# Mutating an antibody Fv against a Caudoviricetes BIG2 domain-containing protein

The target is a BIG2 domain-containing protein from unclassified Caudoviricetes, possibly just one domain of it.

Target sequence: MRVATNPEPRLLTSFRVDNTDISGNVGGNATVKASYFTPADAADKSLTATVDDNTVATVTDNKDNTYTVNFLKAGTTKVHWVANDGGGAKVDANVTVTAAQ

Starting Fv, with each chain numbered sequentially: VH: DVQLQESGPSLVKPSQTLSLTCSVTGDSISTQLWSWIRKFPGNRLEYMGYVSTTGRTYYNPSLKSRISITRDTSKNQYYLDLNSVTTEDTATYYCANSNFDYWGQGTLVTVSA VL: DIVLTQSPATLSVTPGNSVSLSCRASQSIEVHLHWYQQKSHESPRLLIKFAEFLESGIPSRFSGSGSGTDFTLSINSVETEDFGMYFCQQAYYSPYTFGGGTKLEIK

In silico complex, binder last:
Amino acid sequence: MRVATNPEPRLLTSFRVDNTDISGNVGGNATVKASYFTPADAADKSLTATVDDNTVATVTDNKDNTYTVNFLKAGTTKVHWVANDGGGAKVDANVTVTAAQ
Amino acid sequence: DVQLQESGPSLVKPSQTLSLTCSVTGDSISTQLWSWIRKFPGNRLEYMGYVSTTGRTYYNPSLKSRISITRDTSKNQYYLDLNSVTTEDTATYYCANSNFDYWGQGTLVTVSA
Amino acid sequence: DIVLTQSPATLSVTPGNSVSLSCRASQSIEVHLHWYQQKSHESPRLLIKFAEFLESGIPSRFSGSGSGTDFTLSINSVETEDFGMYFCQQAYYSPYTFGGGTKLEIK
């Protein structure tokens, strides 16, 4: 058995987003920030954000650890953030979009 | 709801390999990092390492080349192997997820002749 | 490795009184400090992440504060179910490390 004797990249083990229960009206948006990347010496803290139902909402990566969720149609869906380093750290959020008045 | 359960021998002789299994239910082990932690007599906790969703590992340097963490995604299990044990490896061994919000019940392993 | 020093080692308290438990890091860990409770024959239970964020299902009598090197876990009006061991843990640098623990016991 060969144990790692060379430095290996530290994987991201967790992070948080500042809103996991995102809501708003059709035509609006919300900004969500990712933070608390753990450990601080993780080699790659980049994330990919996706939405389950892109007819209800979309997500835009602003490239500054913030994400804009755009509300397109009344309904519910989820946003998923996943670490790009292959370690599997992830966060999910619920999205509720309400018809405009 | 995620549940973790450790299993393996409770007694290991010095110089042998300590081998433990963590069985995971309620989530696929392919979806996050899974860790091993141990608690020595006297309440000292030590983080041992993790295995990632792609099988990459991190090991505490204190364990040097003695530790191996592996997984079997078809059984939804991950494993600890600790080589060349001494009585100083006597501890309660825990498996846990990457956020440390789910822990197994722990299994006491005694290293004794 | 980052050393976490917890004090006191043992804290005796009458139920209904409030207590504070200390955790000091050997170098700055910013806010990457978590608190756990462990009762006899149980696994650790996560109470607080990132110095101050109370985990779901944990009673509001628990709170945390601090940043850098000095951290405090506070329990307002201790209940009989709160007796046991309390550990702090840093998640700032690998390897993660734990404090030596504080035993909270009935006076």
């Amino acid at each position: 058995m060969r144990v790692a004797t060379n430095p290996e990249p530290r994987l991201l083990t967790s992070f948080r987003v500042d809103n996991t229960d995102i809501s708003g009206n059709v035509g609006g948006n919300a900004t969500v920030k990712a933070s608390y990347f753990t450990p601080a010496d993780a080699a790659d803290k980049s994330l990919t954000a996706t939405v389950d139902d892109n007819t209800v909402a979309t997500v835009t990566d602003n490239k500054d650890n913030t994400y804009t969720v755009n509300f397109l149609k009344a309904g519910t869906t989820k946003v998923h953030w996943v670490a790009n380093d292959g370690g599997g750290a992830k966060v999910d959020a619920n999205v509720t979009v309400t018809a405009a008045q | 709801d995620v549940q973790l359960q450790e299993s393996g021998p409770s007694l290991v002789k010095p110089s042998q390999t300590l081998s433990l299994t963590c069985s995971v239910t309620g989530d696929s082990i392919s979806t996050q990092l899974w860790s091993w932690i141990r608690k020595f007599p006297g309440n000292r906790l030590e983080y041992m390492g993790y295995v990632s969703t792609t099988g990459r590992t991190y090991y505490n340097p204190s364990l040097k080349s003695r530790i191996s963490i592996t997984r079997d995604t078809s059984k939804n299990q991950y494993y600890l192997d600790l080589n060349s044990v001494t009585t100083e490896d006597t501890a309660t061994y825990y498996c846990a997820n990457s956020n440390f919000d789910y822990w197994g019940q722990g299994t006491l392993v005694t290293v004794s002749a | 490795d980052i050393v976490l020093t917890q004090s006191p080692a043992t804290l005796s308290v009458t139920p209904g009184n409030s207590v504070s438990l200390s955790c000091r890091a050997s170098q700055s860990i910013e806010v990457h400090l978590h608190w756990y409770q462990q009762k006899s024959h149980e696994s650790p239970r996560l109470l607080i992440k990132f110095a101050e964020f109370l985990e779901s299902g944990i009673p509001s009598r628990f709170s945390g504060s601090g940043s850098g090197t000095d951290f405090t876990l506070s329990i307002n009006s201790v209940e009989t179910e709160d007796f046991g061991m309390y550990f702090c843990q840093q998640a700032y640098y690998s390897p993660y490390t734990f404090g030596g623990g504080t035993k909270l016991e009935i006076k």

All structures and outcomes below are model predictions, and none has been checked in the lab.

## Round 1: heavy-chain T57R / light-chain Y93M

The starting design is the first reference. Its heavy-chain T57, in CDR-H2, only grazes target E8, while light-chain Y93, in CDR-L3, rests against target D41.

Mutating both leaves predicted binding about the same, so the reference stays. R57 gains no salt bridge to E8, and M93 takes over the contact with D41. An opposite charge nearby is apparently not enough to form an ion pair.

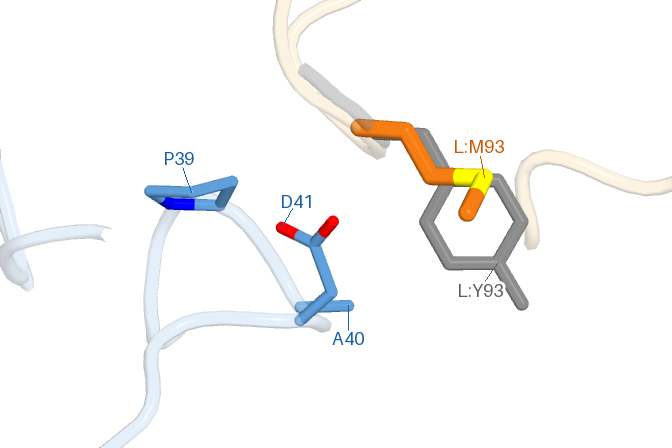
Light-chain Y93M near target P39, A40 and D41, with the old side chain gray, the new one orange and target residues blue, as in all close-ups. In every panel, a dashed line is a polar contact in that particular model; only those that persist from model to model count as bonds in the text.

## Round 2: light-chain H32G/F50Q

Light-chain H32, in CDR-L1, hydrogen-bonds to the backbone of target F37. Light-chain F50, in CDR-L2, lies against target R16 and Y36.

The pair is predicted to weaken binding and is dropped. G32 has no lasting contact, while Q50 still reaches R16 and Y36. Elsewhere, light-chain Y96 gains packing with target T13, and heavy-chain R56 loses it with target L11. Removing both rings plausibly leaves this patch poorly filled, though the round cannot separate their effects.

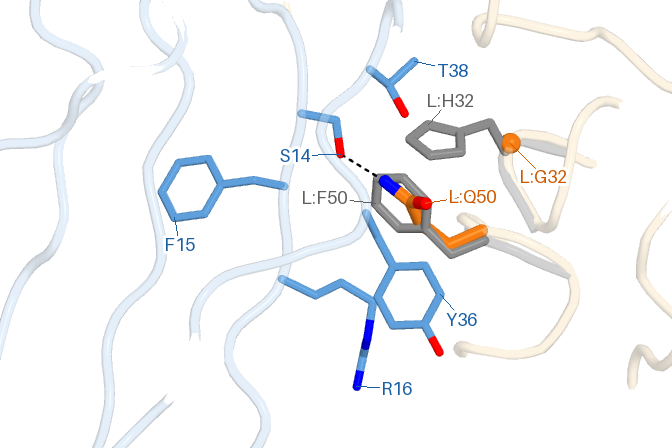
Light-chain H32G/F50Q beside target S14, F15, R16, Y36 and T38, with the old binder laid onto the new pose.

## Round 3: light-chain Y92R

Light-chain Y92, in CDR-L3, leans on target A40 and shares a backbone-to-backbone hydrogen bond with it.

Arginine here brings a predicted loss, and the tyrosine stays. R92 keeps both interactions, so the contacts do not explain the result. A flexible, charged chain may simply suit a small nonpolar neighbor less well than a ring does.

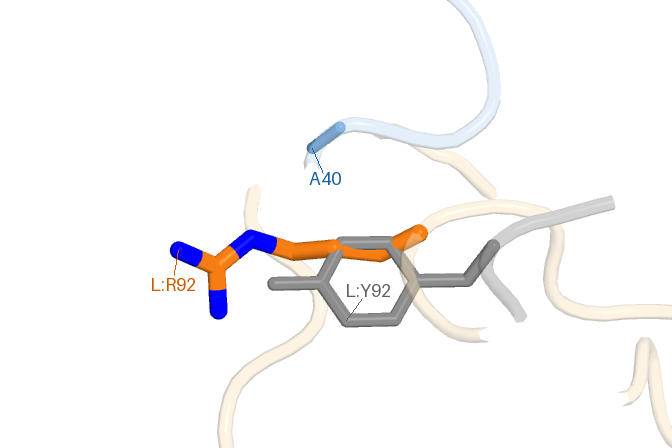
Light-chain Y92R next to target A40.

## Round 4: heavy-chain Y58D

Heavy-chain Y58, in CDR-H2, makes only marginal contact with target R10.

Predicted binding hardly moves, and the mutation is not kept. D58 forms a salt bridge with R10, and light-chain S94 gains a hydrogen bond to the same arginine. However, heavy-chain Y50 and R56 lose their hydrogen bonds to the backbone of target L11 and D85, respectively. The gains and losses may roughly cancel.

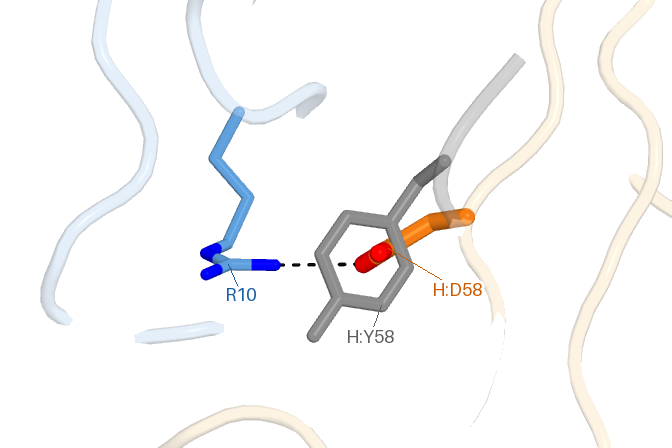
Heavy-chain Y58D with target R10.

## Round 5: light-chain F53M

Light-chain F53, in CDR-L2, sits against the ring of target Y36.

With methionine, the prediction is essentially unchanged, and F53 remains. M53 also lies against Y36, which suggests that a flexible nonpolar side chain of similar size can supply this contact without aromatic stacking.

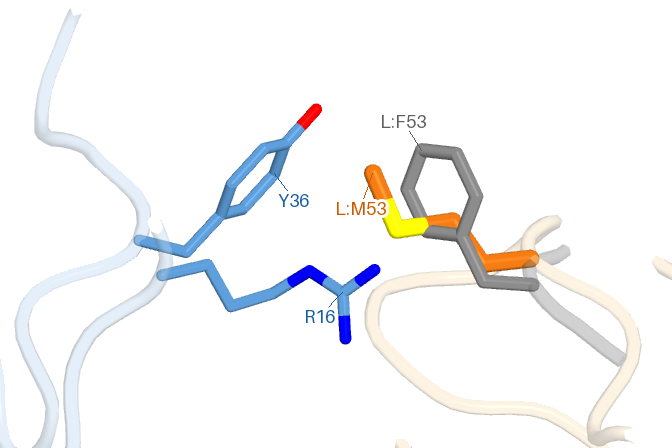
Light-chain F53M near target R16 and Y36.

## Round 6: heavy-chain L33I

Heavy-chain L33, in CDR-H1, bridges two target loops, touching L11 and T13 on one and G87 and G88 on the other.

The swap makes no appreciable difference to predicted binding, so leucine stays. I33 retains only the T13 contact, perhaps because isoleucine branches closer to the backbone. Its narrower footprint carries no evident cost, a reminder that contacts are not all equally valuable.

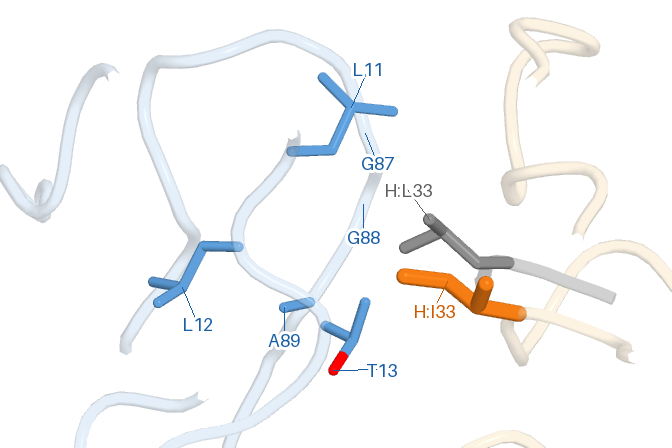
Heavy-chain L33I among target L11, L12, T13, G87, G88 and A89.

## Round 7: light-chain A91Y

Light-chain A91, in CDR-L3, lightly brushes target T38, P39 and A40.

Tyrosine is predicted to weaken binding and is discarded. Y91 does make firmer contact with T38, but no longer reaches P39 or A40. The likely problem is space: a large ring may crowd a loop that fits comfortably over alanine.

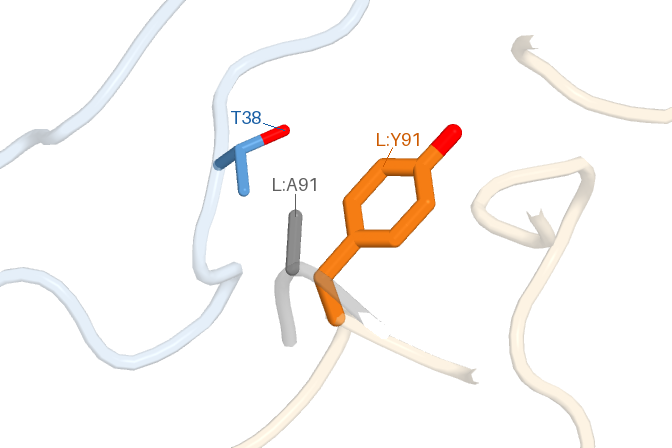
Light-chain A91Y against target T38.

## Round 8: heavy-chain Y50D / light-chain F50Y

Heavy-chain Y50, in CDR-H2, touches target L11 and T13 and hydrogen-bonds to the L11 backbone. Light-chain F50 lies against target R16 and Y36.

Together the mutations give a predicted gain, and this design becomes the reference. Heavy-chain D50 trades the old contacts for a salt bridge with target R10. Light-chain Y50 keeps the ring packing and adds hydrogen bonds to target S14, T38 and the Y36 backbone. Elsewhere, light-chain S94 switches from packing against R10 to hydrogen-bonding with it, heavy-chain L33 reaches target A89, and heavy-chain R56 loses its bond to the target D85 backbone.

Both changes make chemical sense, since a carboxylate complements arginine and a hydroxyl finds polar partners. Neither is tested alone, so the credit belongs to the pair.

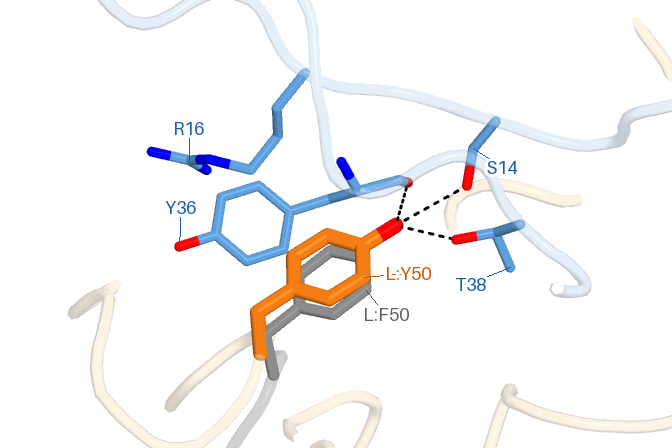
Light-chain F50Y with target S14, R16, Y36 and T38.

## Round 9: heavy-chain T53I

Heavy-chain T53, in CDR-H2, lies against target G87 and G88. It hydrogen-bonds to the backbone of G86 and G87, and also pairs with G87 through its own backbone.

This mutation is predicted to strengthen binding and is carried forward. I53 keeps the packing and the backbone-to-backbone bond while giving up the bonds that need a hydroxyl. Glycines expose a flat stretch of main chain, and covering it with a larger nonpolar group may be worth more than hydrogen bonds that compete with water.

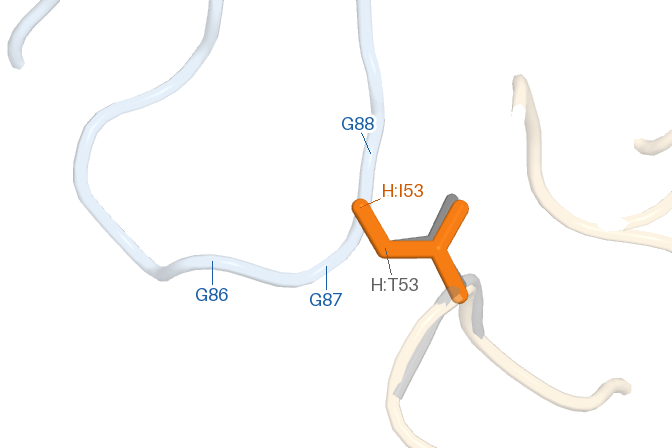
Heavy-chain T53I over target G86, G87 and G88.

## Round 10: light-chain F53W

In the current reference, light-chain F53 contacts both target R16 and Y36.

The result is a predicted loss, so phenylalanine stays. W53 keeps R16 but loses Y36. Since methionine held Y36 and was tolerated earlier, the likely issue is that the bulkier indole cannot settle against that tyrosine.

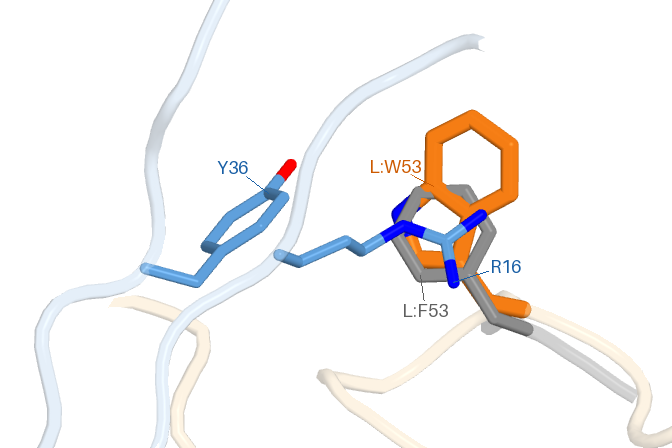
Light-chain F53W beside target R16 and Y36.

## Round 11: light-chain H32S

Light-chain H32 now rests against target Y36.

Serine is predicted to be about neutral and is not adopted. S32 has no persistent contact with the target, so the histidine seems to contribute little here. That hints that F50Q or the glycine's flexibility mattered in round 2, although the background has changed since then.

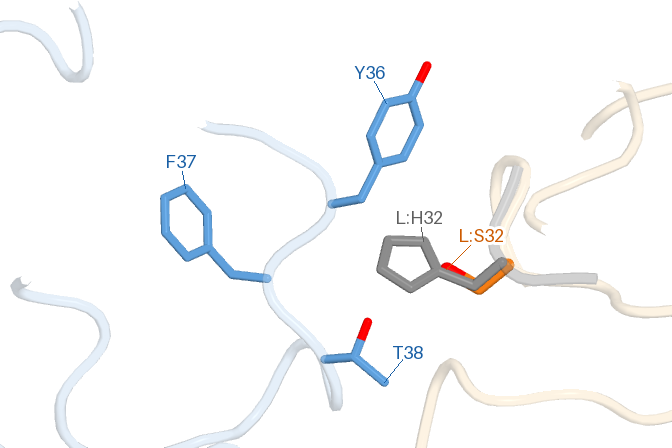
Light-chain H32S near target Y36, F37 and T38.

## Round 12: light-chain V31E

Light-chain V31, in CDR-L1, also lies against target Y36.

Glutamate yields a predicted gain and joins the reference. E31 only skims Y36 and forms no salt bridge, so direct contacts do not account for the improvement. A charged residue might be more comfortable at a partly exposed position, but that is conjecture.

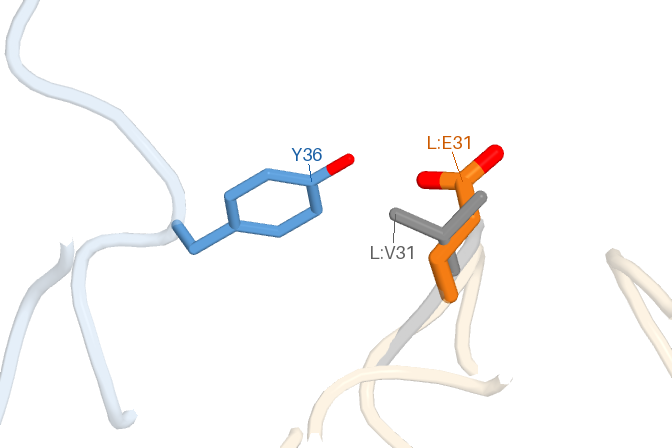
Light-chain V31E next to target Y36.

## Round 13: light-chain Y96Q

Light-chain Y96, in CDR-L3, hydrogen-bonds to target T13 and nestles against T38 and P39.

Replacing it is predicted to weaken binding severely, and the reference stands. Q96 loses all of those interactions and merely grazes target R10. Light-chain Y50 also loses its hydrogen bonds to target T38 and the Y36 backbone, and heavy-chain L33 loses target A89. A new bond from light-chain S94 to target D41 does not compensate. The tyrosine probably anchors two target loops at once, helping neighboring contacts stay aligned.

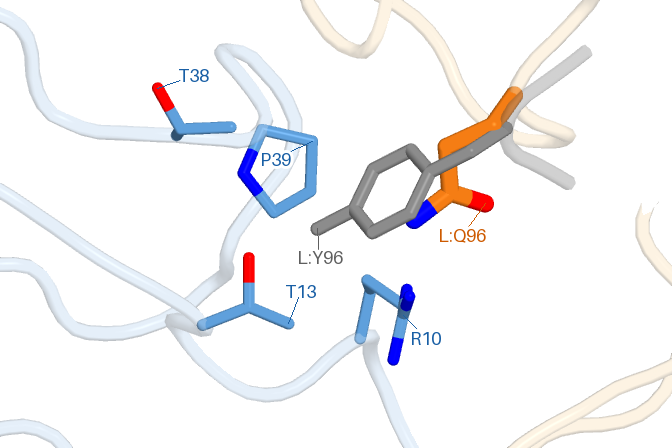
Light-chain Y96Q with target R10, T13, T38 and P39.

## Round 14: light-chain H32L/Y50W

Light-chain H32 touches target Y36 and T38 at this stage. Light-chain Y50 lies against target R16 and Y36 and hydrogen-bonds to S14, T38 and the Y36 backbone.

The combination is predicted to strengthen binding and becomes the reference. L32 contacts Y36, while W50 spreads across S14, F15, R16 and Y36 and keeps a hydrogen bond to T38. Nearby, light-chain S94 gains a backbone hydrogen bond to target D41, and light-chain Y96 loses its packing with T38.

The indole offers a broader surface while retaining a hydrogen-bond donor, and leucine adds a nonpolar neighbor for Y36. Either or both could drive the gain.

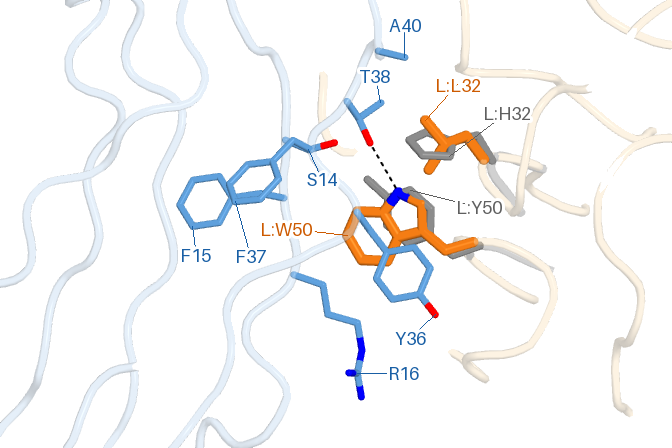
Light-chain H32L/Y50W with target S14, F15, R16, Y36, F37, T38 and A40.

## Round 15: heavy-chain Y59D / light-chain A91F

Heavy-chain Y59, in CDR-H2, hydrogen-bonds through its backbone to target N6. Light-chain A91 still sits lightly against target T38, P39 and A40.

A predicted loss follows, and neither mutation is kept. D59 makes no stable contact, and F91 presses against T38. Heavy-chain S98 gains packing and a hydrogen bond with target T13, but heavy-chain T31 loses target K90, heavy-chain R56 loses target P9, and light-chain W50 loses target S14. The resemblance to A91Y suggests crowding at light-chain 91, though D59 may contribute.

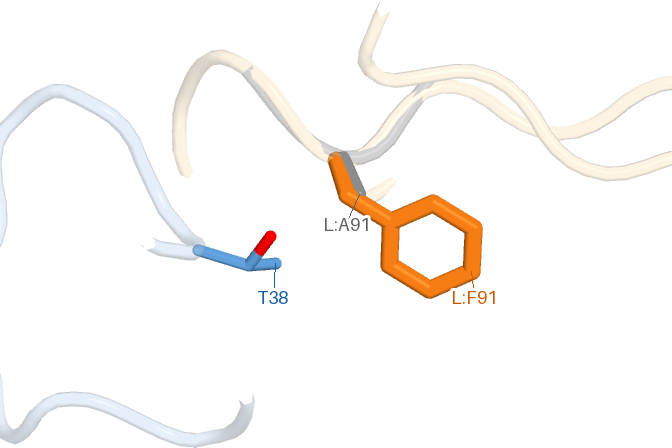
Light-chain A91F against target T38.

## Round 16: heavy-chain Y59S

Here heavy-chain Y59, with its backbone bond to target N6, is mutated alone.

Predicted binding stays roughly level, and the reference is retained. S59 loses that bond, and heavy-chain Y58 also loses contact with N6. This edge of the interface therefore looks dispensable, which points further toward A91F in the previous round without clearing the aspartate.

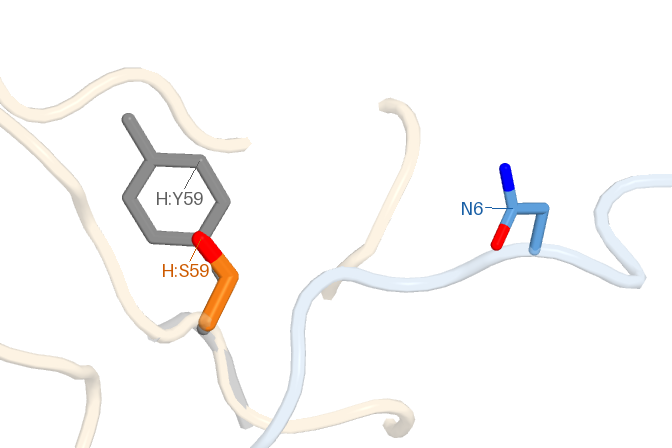
Heavy-chain Y59S near target N6.

## The final design

The best design is the reference from round 14, carrying heavy-chain Y50D/T53I and light-chain V31E/H32L/F50W. It shows a large predicted gain over the start, and its interface is modelled with confidence.

Final sequences: VH: DVQLQESGPSLVKPSQTLSLTCSVTGDSISTQLWSWIRKFPGNRLEYMGDVSITGRTYYNPSLKSRISITRDTSKNQYYLDLNSVTTEDTATYYCANSNFDYWGQGTLVTVSA VL: DIVLTQSPATLSVTPGNSVSLSCRASQSIEELLHWYQQKSHESPRLLIKWAEFLESGIPSRFSGSGSGTDFTLSINSVETEDFGMYFCQQAYYSPYTFGGGTKLEIK

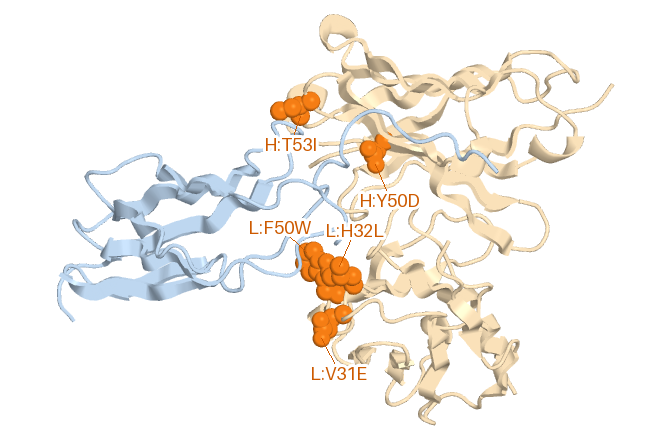
The whole final complex, with the target pale blue, the binder pale orange and side chains that differ from the start as orange spheres.

## What this target wants from a binder

The site is almost entirely loops, and the predictions favor aromatic anchors among them. The clearest is light-chain Y96, linking target T13 and P39. Light-chain 50 appears to suit a large ring with a hydrogen-bond donor, covering target S14 to R16 and Y36 while bonding to T38. Around Y36, the favored design has leucine at light-chain 32, glutamate at 31 and a medium-sized nonpolar residue at 53. Tyrosine is preferred over arginine at light-chain 92, beside target A40.

On the heavy chain, the predictions favor isoleucine at 53 over the target's glycine-rich loop, with leucine or isoleucine at 33. Aspartate at heavy-chain 50 pairs with target R10, although its benefit is seen only together with light-chain F50Y, and a salt bridge from heavy-chain 58 brings no net gain.

The changes to avoid, according to the predictions, are aromatic bulk at light-chain 91, tryptophan at light-chain 53, removing the rings at light-chain 32 and 50 together, and above all giving up light-chain Y96.